Researcher: The target is phosphoheptose isomerase from Chloroflexota: MDIRQYFATVQAVIDTVPYAAVDAVVDALMQAAQSGNTVYIFGNGGGAATATHFGCDLAKRTNVDGQPRFRVISLTDNNALMTALSNDISYDQVFAEQLEPLVRAGDVVIGISGSGNSRNVLNAITVAHDAGAVTVGFSGFDGGKLDAMVDLPVHVNHNDMAMVEDIHLMLEHAICEKLRALRLAAAEMPVVAELNA

The starting nanobody is: DVQLVESGGGLVQAGGSLGLSCAASGTFFFVIRMGWYRQAPGKQREMVATSSSSSKTDYADSAKGRFTISRDNAKNTVYLQMNSLKPEDTAVYYCNYQTLTRDGEPLSYWGQGTQVTVSS

Here is the predicted structure of the unmutated complex.
């Protein structure tokens, strides 16, 4: 596949994204910021890079003076903890072990797995569900187990990992742009007394 | 359709205390600001206290040090604790929710008002 055809295919796949599900993720994140809940994000490989980037964007790019800051933790950022949990327990538990002492009801937990079958992602989603968190799954291919397990499935229905990962990163950027736009609109609303009739 | 219901108004002696509450009957996508306003006979409605989504509070000068706004986001309820009440605090008290729709449209909701009367 040449480079031009790669992007033509990505464009076609983007048209099939479940945008109602993406809107539901925006809703959940807006509610989490309002309620002071925490957002957790994790994944493997390119999904880990996206988790870190999404966490960065939520923590900074969405900031608007006078609006509640996101409380966000990417579970892919502490390399020492990742290696300790992998060595001492298993790689299957690296996200679940980090999440279990932290997660509370009403938190938002975002698992990223292109195959939808990464065991460490699935194990952490189970912990989130049992804690009463809102679960979000970013998947590709056939969606795997992840797509069926989460409250808010975001399935990129395509059998190319690179294109799936590109679209997952595009989606987190678009979500953060929408969040910023909503928070700017909120910040510009005047106190009603100035509009008194 | 969302309705706001105020409660807690009534008659109280000067120097007394009164607590108001306002609960929304439905859910909102996002609440920008909750607030208490009042209108005395022959006067314009004025802001008394507001609480933003980031928990920042703002008070009218006449309320500072005597009134406290608080909120319970889980119950979608805003409160106004009024202490050291004076006859000039006599007014109809209204709650207001300023909200944002998913499409970024600002909306404003008002309660029916609750009478507060402070006798000398």
């Amino acid at each position: 596949m040449d480079i031009r055809q790669y992007f033509a295919t990505v464009q076609a796949v983007i048209d099939t994204v479940p945008y109602a599900a993406v809107d539901a993720v925006v809703d959940a994140l807006m509610q989490a910021a309002q309620s002071g809940n925490t957002v957790y994000i994790f994944g493997n490989g390119g999904g880990a890079a996206t988790a870190t980037h999404f966490g960065c964007d939520l923590a900074k790019r969405t900031n608007v003076d006078g609006q509640p800051r996101f409380r966000v933790i990417s579970l892919t950022d502490n390399n020492a903890l990742m290696t300790a949990l992998s060595n001492d327990i298993s790689y299957d538990q690296v996200f679940a072990e980090q999440l279990e002492p932290l997660v509370r009801a009403g938190d938002v937990v975002i698992g990223i797995s292109g195959s939808g079958n990464s065991r460490n992602v699935l194990n952490a989603i189970t912990v989130a569900h049992d804690a009463g968190a809102v679960t979000v799954g970013f998947s590709g291919f056939d969606g795997g187990k992840l797509d069926a397990m989460v409250d808010l499935p975001v399935h990129v229905n395509h059998n190319d990992m690179a294109m799936v990962e590109d679209i997952h990163l595009m989606l987190e950027h678009a979500i953060c742009e929408k969040l910023r736009a909503l928070r700017l609109a909120a910040a510009e609303m005047p106190v009603v007394a100035e509009l008194n009739a | 359709d969302v309705q706001l219901v105020e409660s807690g108004g009534g008659l109280v002696q000067a120097g007394g205390s009164l607590g108001l509450s306002c609960a929304a009957s439905g859910t909102f996508f996002f609440v920008i600001r909750m607030g208490w306003y009042r209108q005395a006979p022959g006067k314009q409605r004025e802001m008394v206290a507001t609480s933003s989504s980031s928990s920042k509070t703002d008070y009218a000068d006449s309320a500072k040090g005597r009134f406290t706004i608080s909120r319970d986001n889980a119950k979608n309820t805003v409160y106004l604790q009024m202490n050291s009440l004076k006859p000039e605090d006599t007014a109809v008290y209204y709650c207001n929710y300023q909200t944002l729709t998913r499409d970024g449209e600002p909306l404003s909701y008002w309660g029916q008002g609750t009478q507060v009367t402070v006798s000398s």

Modeller: All structures and binding outcomes here are computed predictions, not measurements.

Researcher: The first trial makes N96L in the binder's CDR3. How does it fare?

Modeller: It scores above the start and becomes the parent. N96 only grazes target V192, whereas leucine packs against it. A nonpolar side chain probably suits that valine better than an amide does.

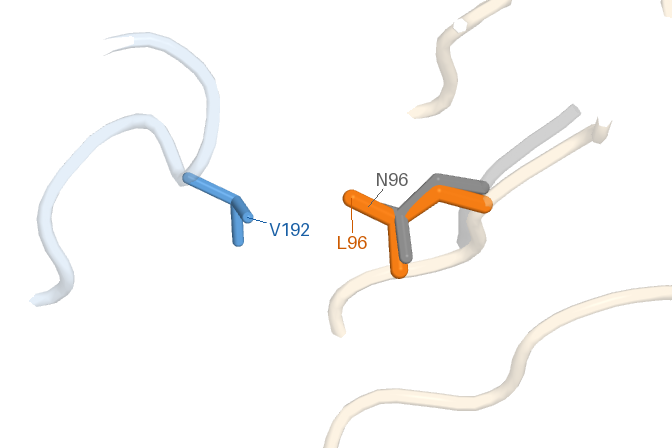
N96L beside target V192, with the old side chain gray, the new one orange and the target blue. These views use one predicted model apiece and draw its polar contacts as dashes; the description keeps to bonds found in a majority of the models.

Researcher: What about S53N in CDR2, with Q98W and D103L in CDR3?

Modeller: That ranks far lower than the parent. Binder Q98 had packed on target M189 and hydrogen-bonded to the P190 backbone, while the other two made only glancing contact. Tryptophan may not fit there, but no reliable pose emerges, so the cause stays open.

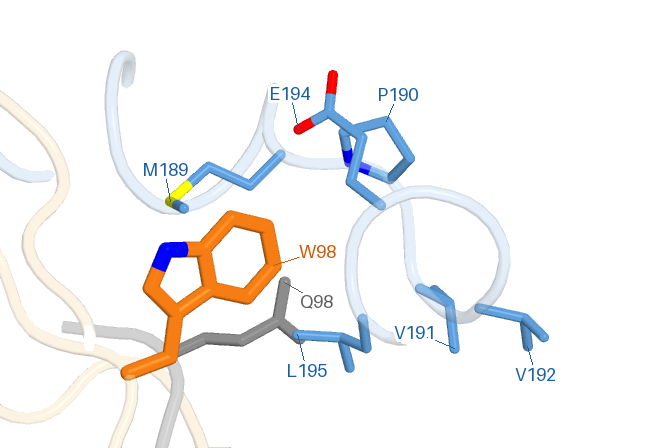
Q98W with target M189, P190, V191 and V192.

Researcher: And F29E in CDR1 with T99I in CDR3?

Modeller: The pair scores level with the parent and is not kept. Glutamate gives up the ring's packing on target D27, M30 and L182, while position 99 still just brushes target M189. Binder F30 shifts onto target D27 and L182, which may compensate.

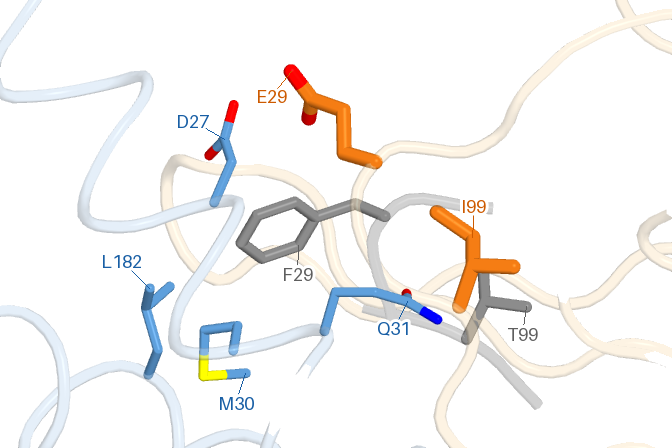
F29E and T99I, with target D27, M30, Q31 and L182.

Researcher: What does R33Y in CDR1 do alone?

Modeller: It ranks lower. Tyrosine still packs on target V191, but its hydrogen bond goes to the backbone of V192 instead of M189. Binder F29, Q98 and W110 each lose a contact, suggesting that the ring unsettles this parent's wider fit.

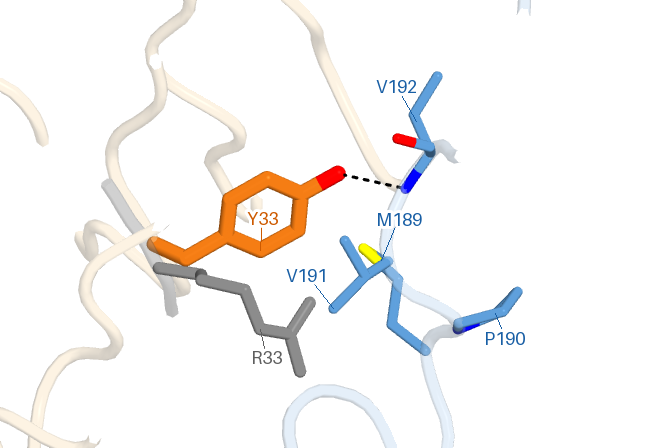
R33Y with target M189, V191 and V192.

Researcher: Suppose F30Y in CDR1 and S54G in CDR2 come with the reversal L96N?

Modeller: The design ranks about the same, so the parent stays. Y30 adds a hydrogen bond to target Q67, N96 loses the packing on target V192, and position 54 remains marginal. A gain and a loss may be cancelling.

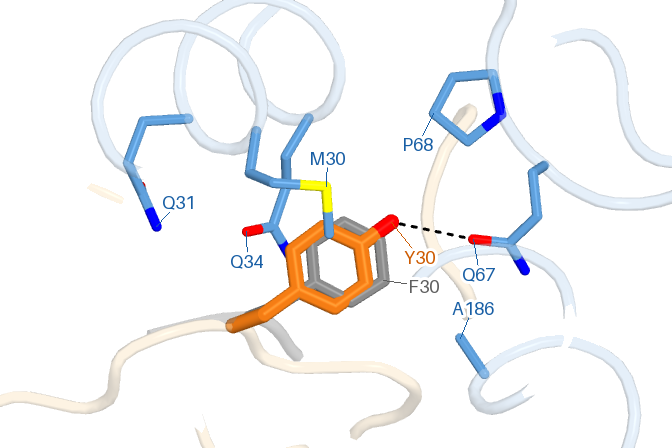
F30Y with target M30, Q34 and Q67.

Researcher: How do F29Y, S53T and Q98T do together?

Modeller: They score far below the parent. The binder cannot be placed with confidence, so the new contacts are unknown. Threonine may be too short to replace Q98's bond to the target P190 backbone, but this trial does not separate the changes.

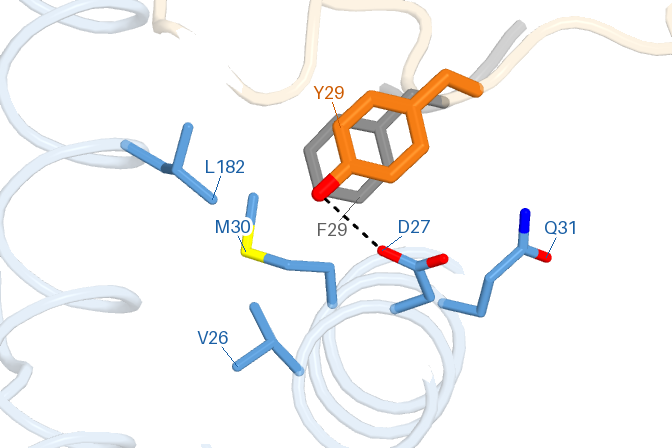
F29Y with target D27, M30 and L182.

Researcher: What about F30L, S53T and D103S?

Modeller: This trial ranks lower. Leucine keeps target M30 and Q34 but loses the ring's reach to P68 and A186. Binder T53 now packs on target Q34, and S103 only skims target K178. Either the lost ring or the added bulk at 53 could be responsible.

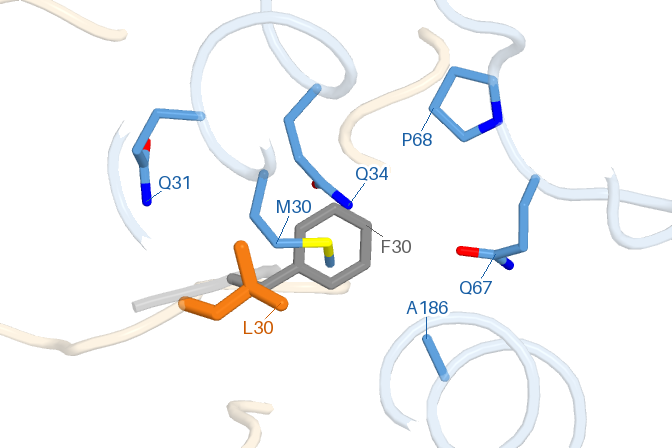
F30L with target M30, Q34, P68 and A186.

Researcher: And R33L with L100Y in CDR3?

Modeller: They rank far lower. In the parent, R33 bonds to the target M189 backbone and L100 rests on the target helix at L182 and A185. Leucine's side chain cannot make that bond, and tyrosine may crowd the helix, though without a dependable pose both explanations are guesses.

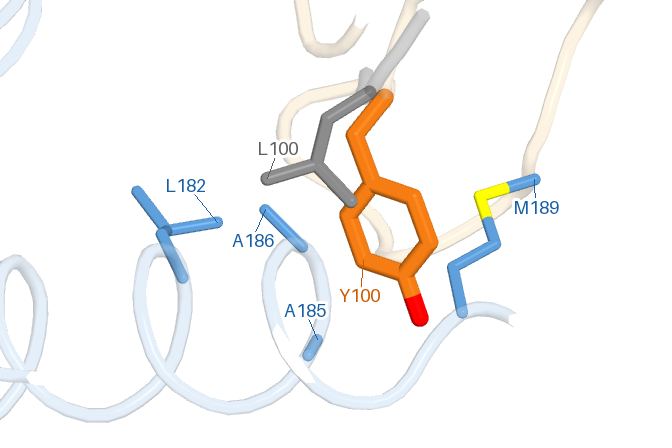
L100Y with target L182, A185, A186 and M189.

Researcher: What happens with F28L in CDR1 and L96F?

Modeller: The pair scores below the parent. Position 28 loses its faint touch on target Q31, while F96 packs on target V192 as leucine did. These contacts do little to explain the drop.

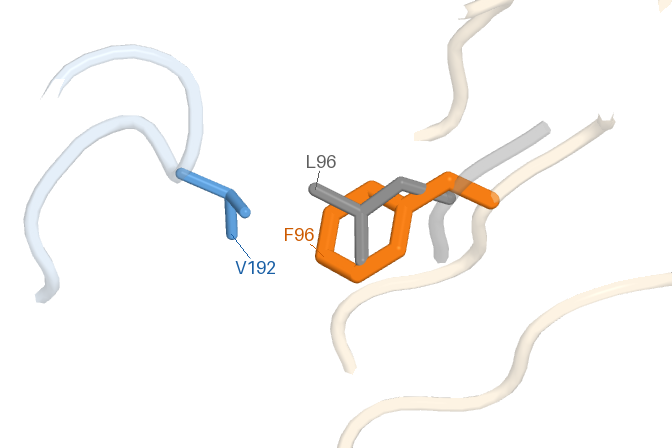
L96F beside target V192.

Researcher: How about F30Y with S53A?

Modeller: That ranks higher, and both changes enter the parent. Tyrosine keeps the ring's packing on target M30, Q34 and A186 and adds a hydrogen bond to Q67. Alanine stays lightly against the target loop from G66 to P68. The new bond is a plausible cause, though alanine may contribute.

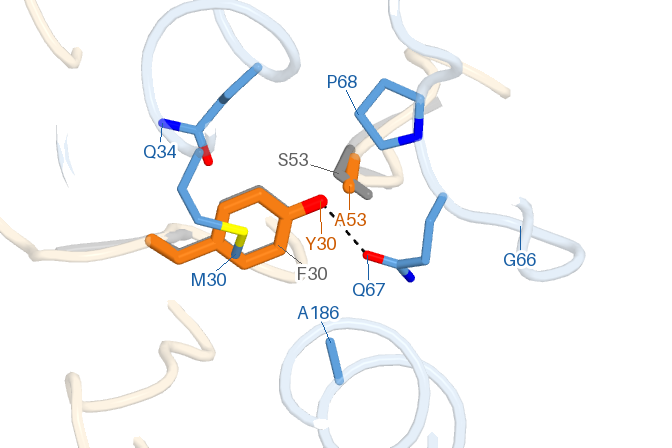
F30Y and S53A with target M30, Q34, Q67, P68 and A186.

Researcher: What if those positions become Y30W and A53V?

Modeller: The result scores below the new parent. Tryptophan reaches target L182 and R183 and bonds to Q34 instead of Q67, while valine packs on target Q34 and P68. However, binder F29 and L100 both lose target L182. The larger residues seem to gain contact at their neighbours' expense.

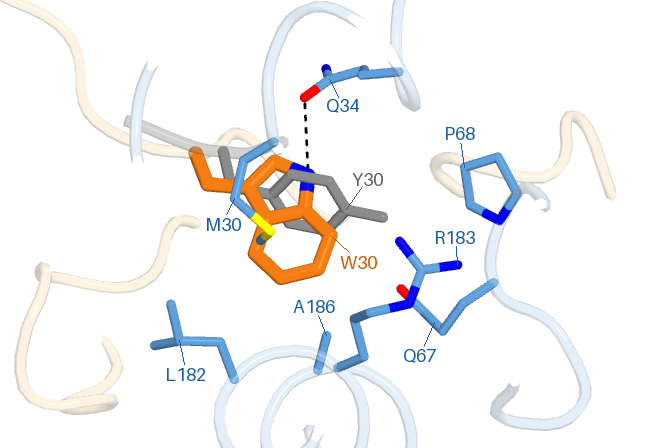
Y30W with target Q34, Q67, L182 and R183.

Researcher: And F29I and I32M in CDR1, with Q98M?

Modeller: They rank lower. I29 loses target L182, and M32 keeps target A186 and M189. M98 still packs on target M189 but lacks the amide that bonded to the P190 backbone. Binder framework residues Q44 and R45 also release target N196 and L195, so a looser predicted hold on the target's tail may be the cost.

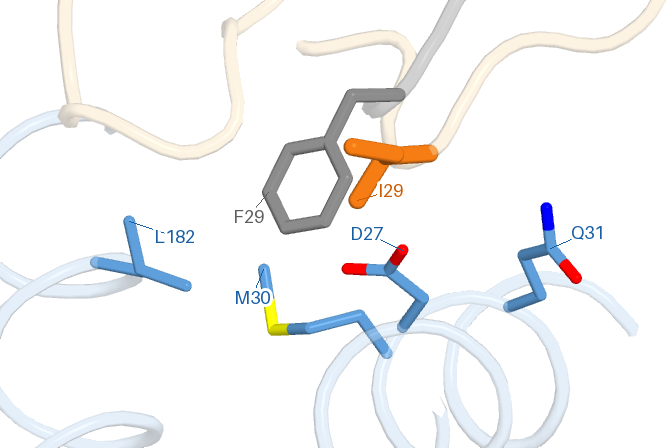
F29I with target D27, M30 and L182.

Researcher: What comes of Y30F with P106D in CDR3?

Modeller: It scores far below the parent. Removing the hydroxyl removes the bond to target Q67. Aspartate still lies against target M189, but puts a charge where proline offered a nonpolar ring and a rigid backbone. Earlier parents tolerate F30, so P106D is suspect, although it is not isolated.

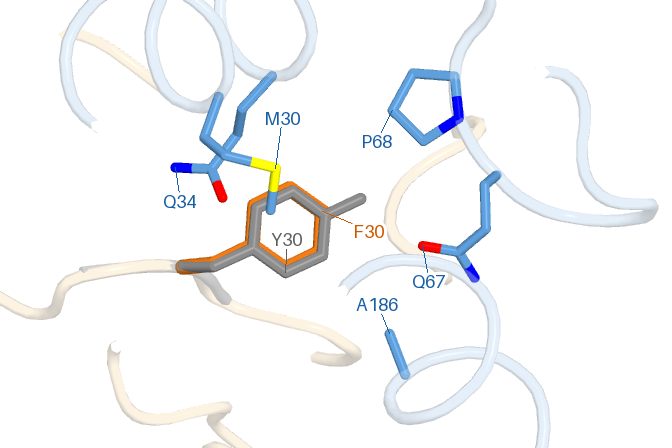
Y30F with target M30, Q34, Q67 and A186.

Researcher: How do F29L, I32V and R33Y fare?

Modeller: They score above the parent and are carried forward. L29 keeps target D27 and M30 but loses L182, V32 keeps target A186 and M189, and Y33 keeps target V191. Binder F28 gains a backbone hydrogen bond to target Q31, and binder Q98 shifts its packing from target M189 to V191. R33Y alone ranks lower in an earlier parent, so its effect may depend on its neighbours, or the other changes may outweigh it.

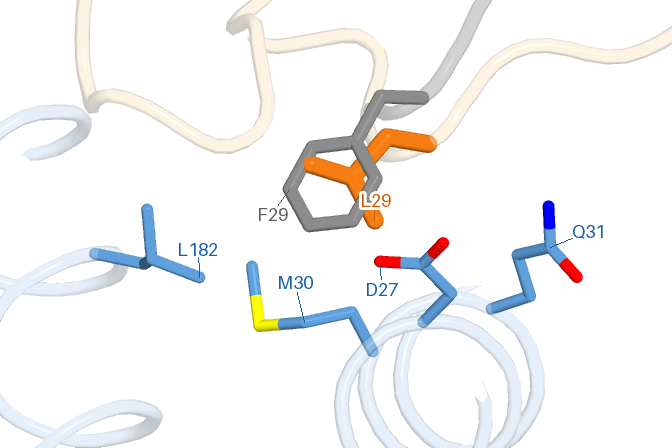
F29L with target D27, M30, Q31 and L182.

Researcher: What about V31I in CDR1, with S54G and D58K in CDR2?

Modeller: They rank alongside the parent, which stays. Position 31 bonds to target Q34 through its backbone with either side chain, and position 58 makes no lasting contact. Binder G54 and Y33 gain bonds to the backbones of target G66 and M189, without evident benefit.

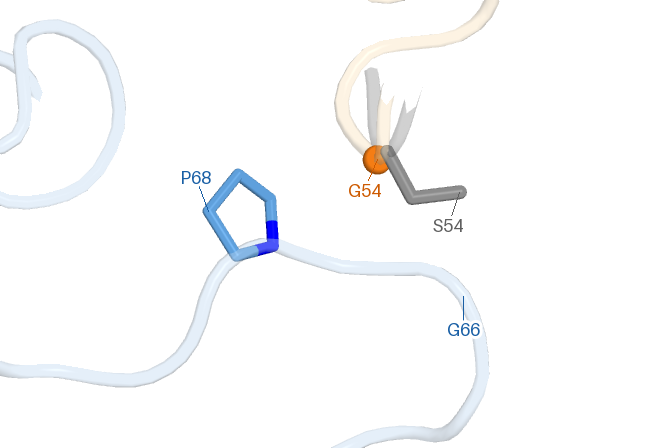
S54G with target G66 and P68.

Researcher: Which design is best overall?

Modeller: The one carrying F29L, F30Y, I32V, R33Y, S53A and N96L. It ranks far higher than the start, with a confidently predicted interface.

Its sequence is: DVQLVESGGGLVQAGGSLGLSCAASGTFLYVVYMGWYRQAPGKQREMVATSSASSKTDYADSAKGRFTISRDNAKNTVYLQMNSLKPEDTAVYYCLYQTLTRDGEPLSYWGQGTQVTVSS

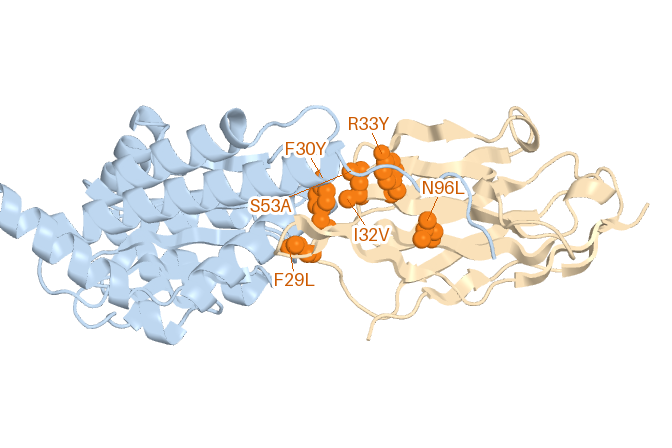
The final complex, with the target pale blue, the binder pale orange and side chains that differ from the start as orange spheres.

Researcher: So what does this target want from a binder?

Modeller: The predictions favor nonpolar packing on its helices and tail, edged with hydrogen bonds. In CDR1, that means tyrosine at 30, covering target M30 and Q34 and bonding to Q67. Modest aliphatic residues suit 29 and 32, and in their company Y33 fits against target V191. In CDR2, position 53 does best kept small.

Along the tail, the clearest preference is leucine at binder 96 against target V192. Binder Q98, Y37 and R45 hydrogen-bond to the tail's backbone, and P106 covers target M189. On the helices, binder L100 packs on target L182, A185 and A186, while binder R102, which is never varied, forms a salt bridge with target D27.

The predictions disfavor designs that replace Q98, put tryptophan or leucine at 30, place aromatic rings at 96 or 100, or bring aspartate to 106. Those warnings all come from combined changes, so each is tentative.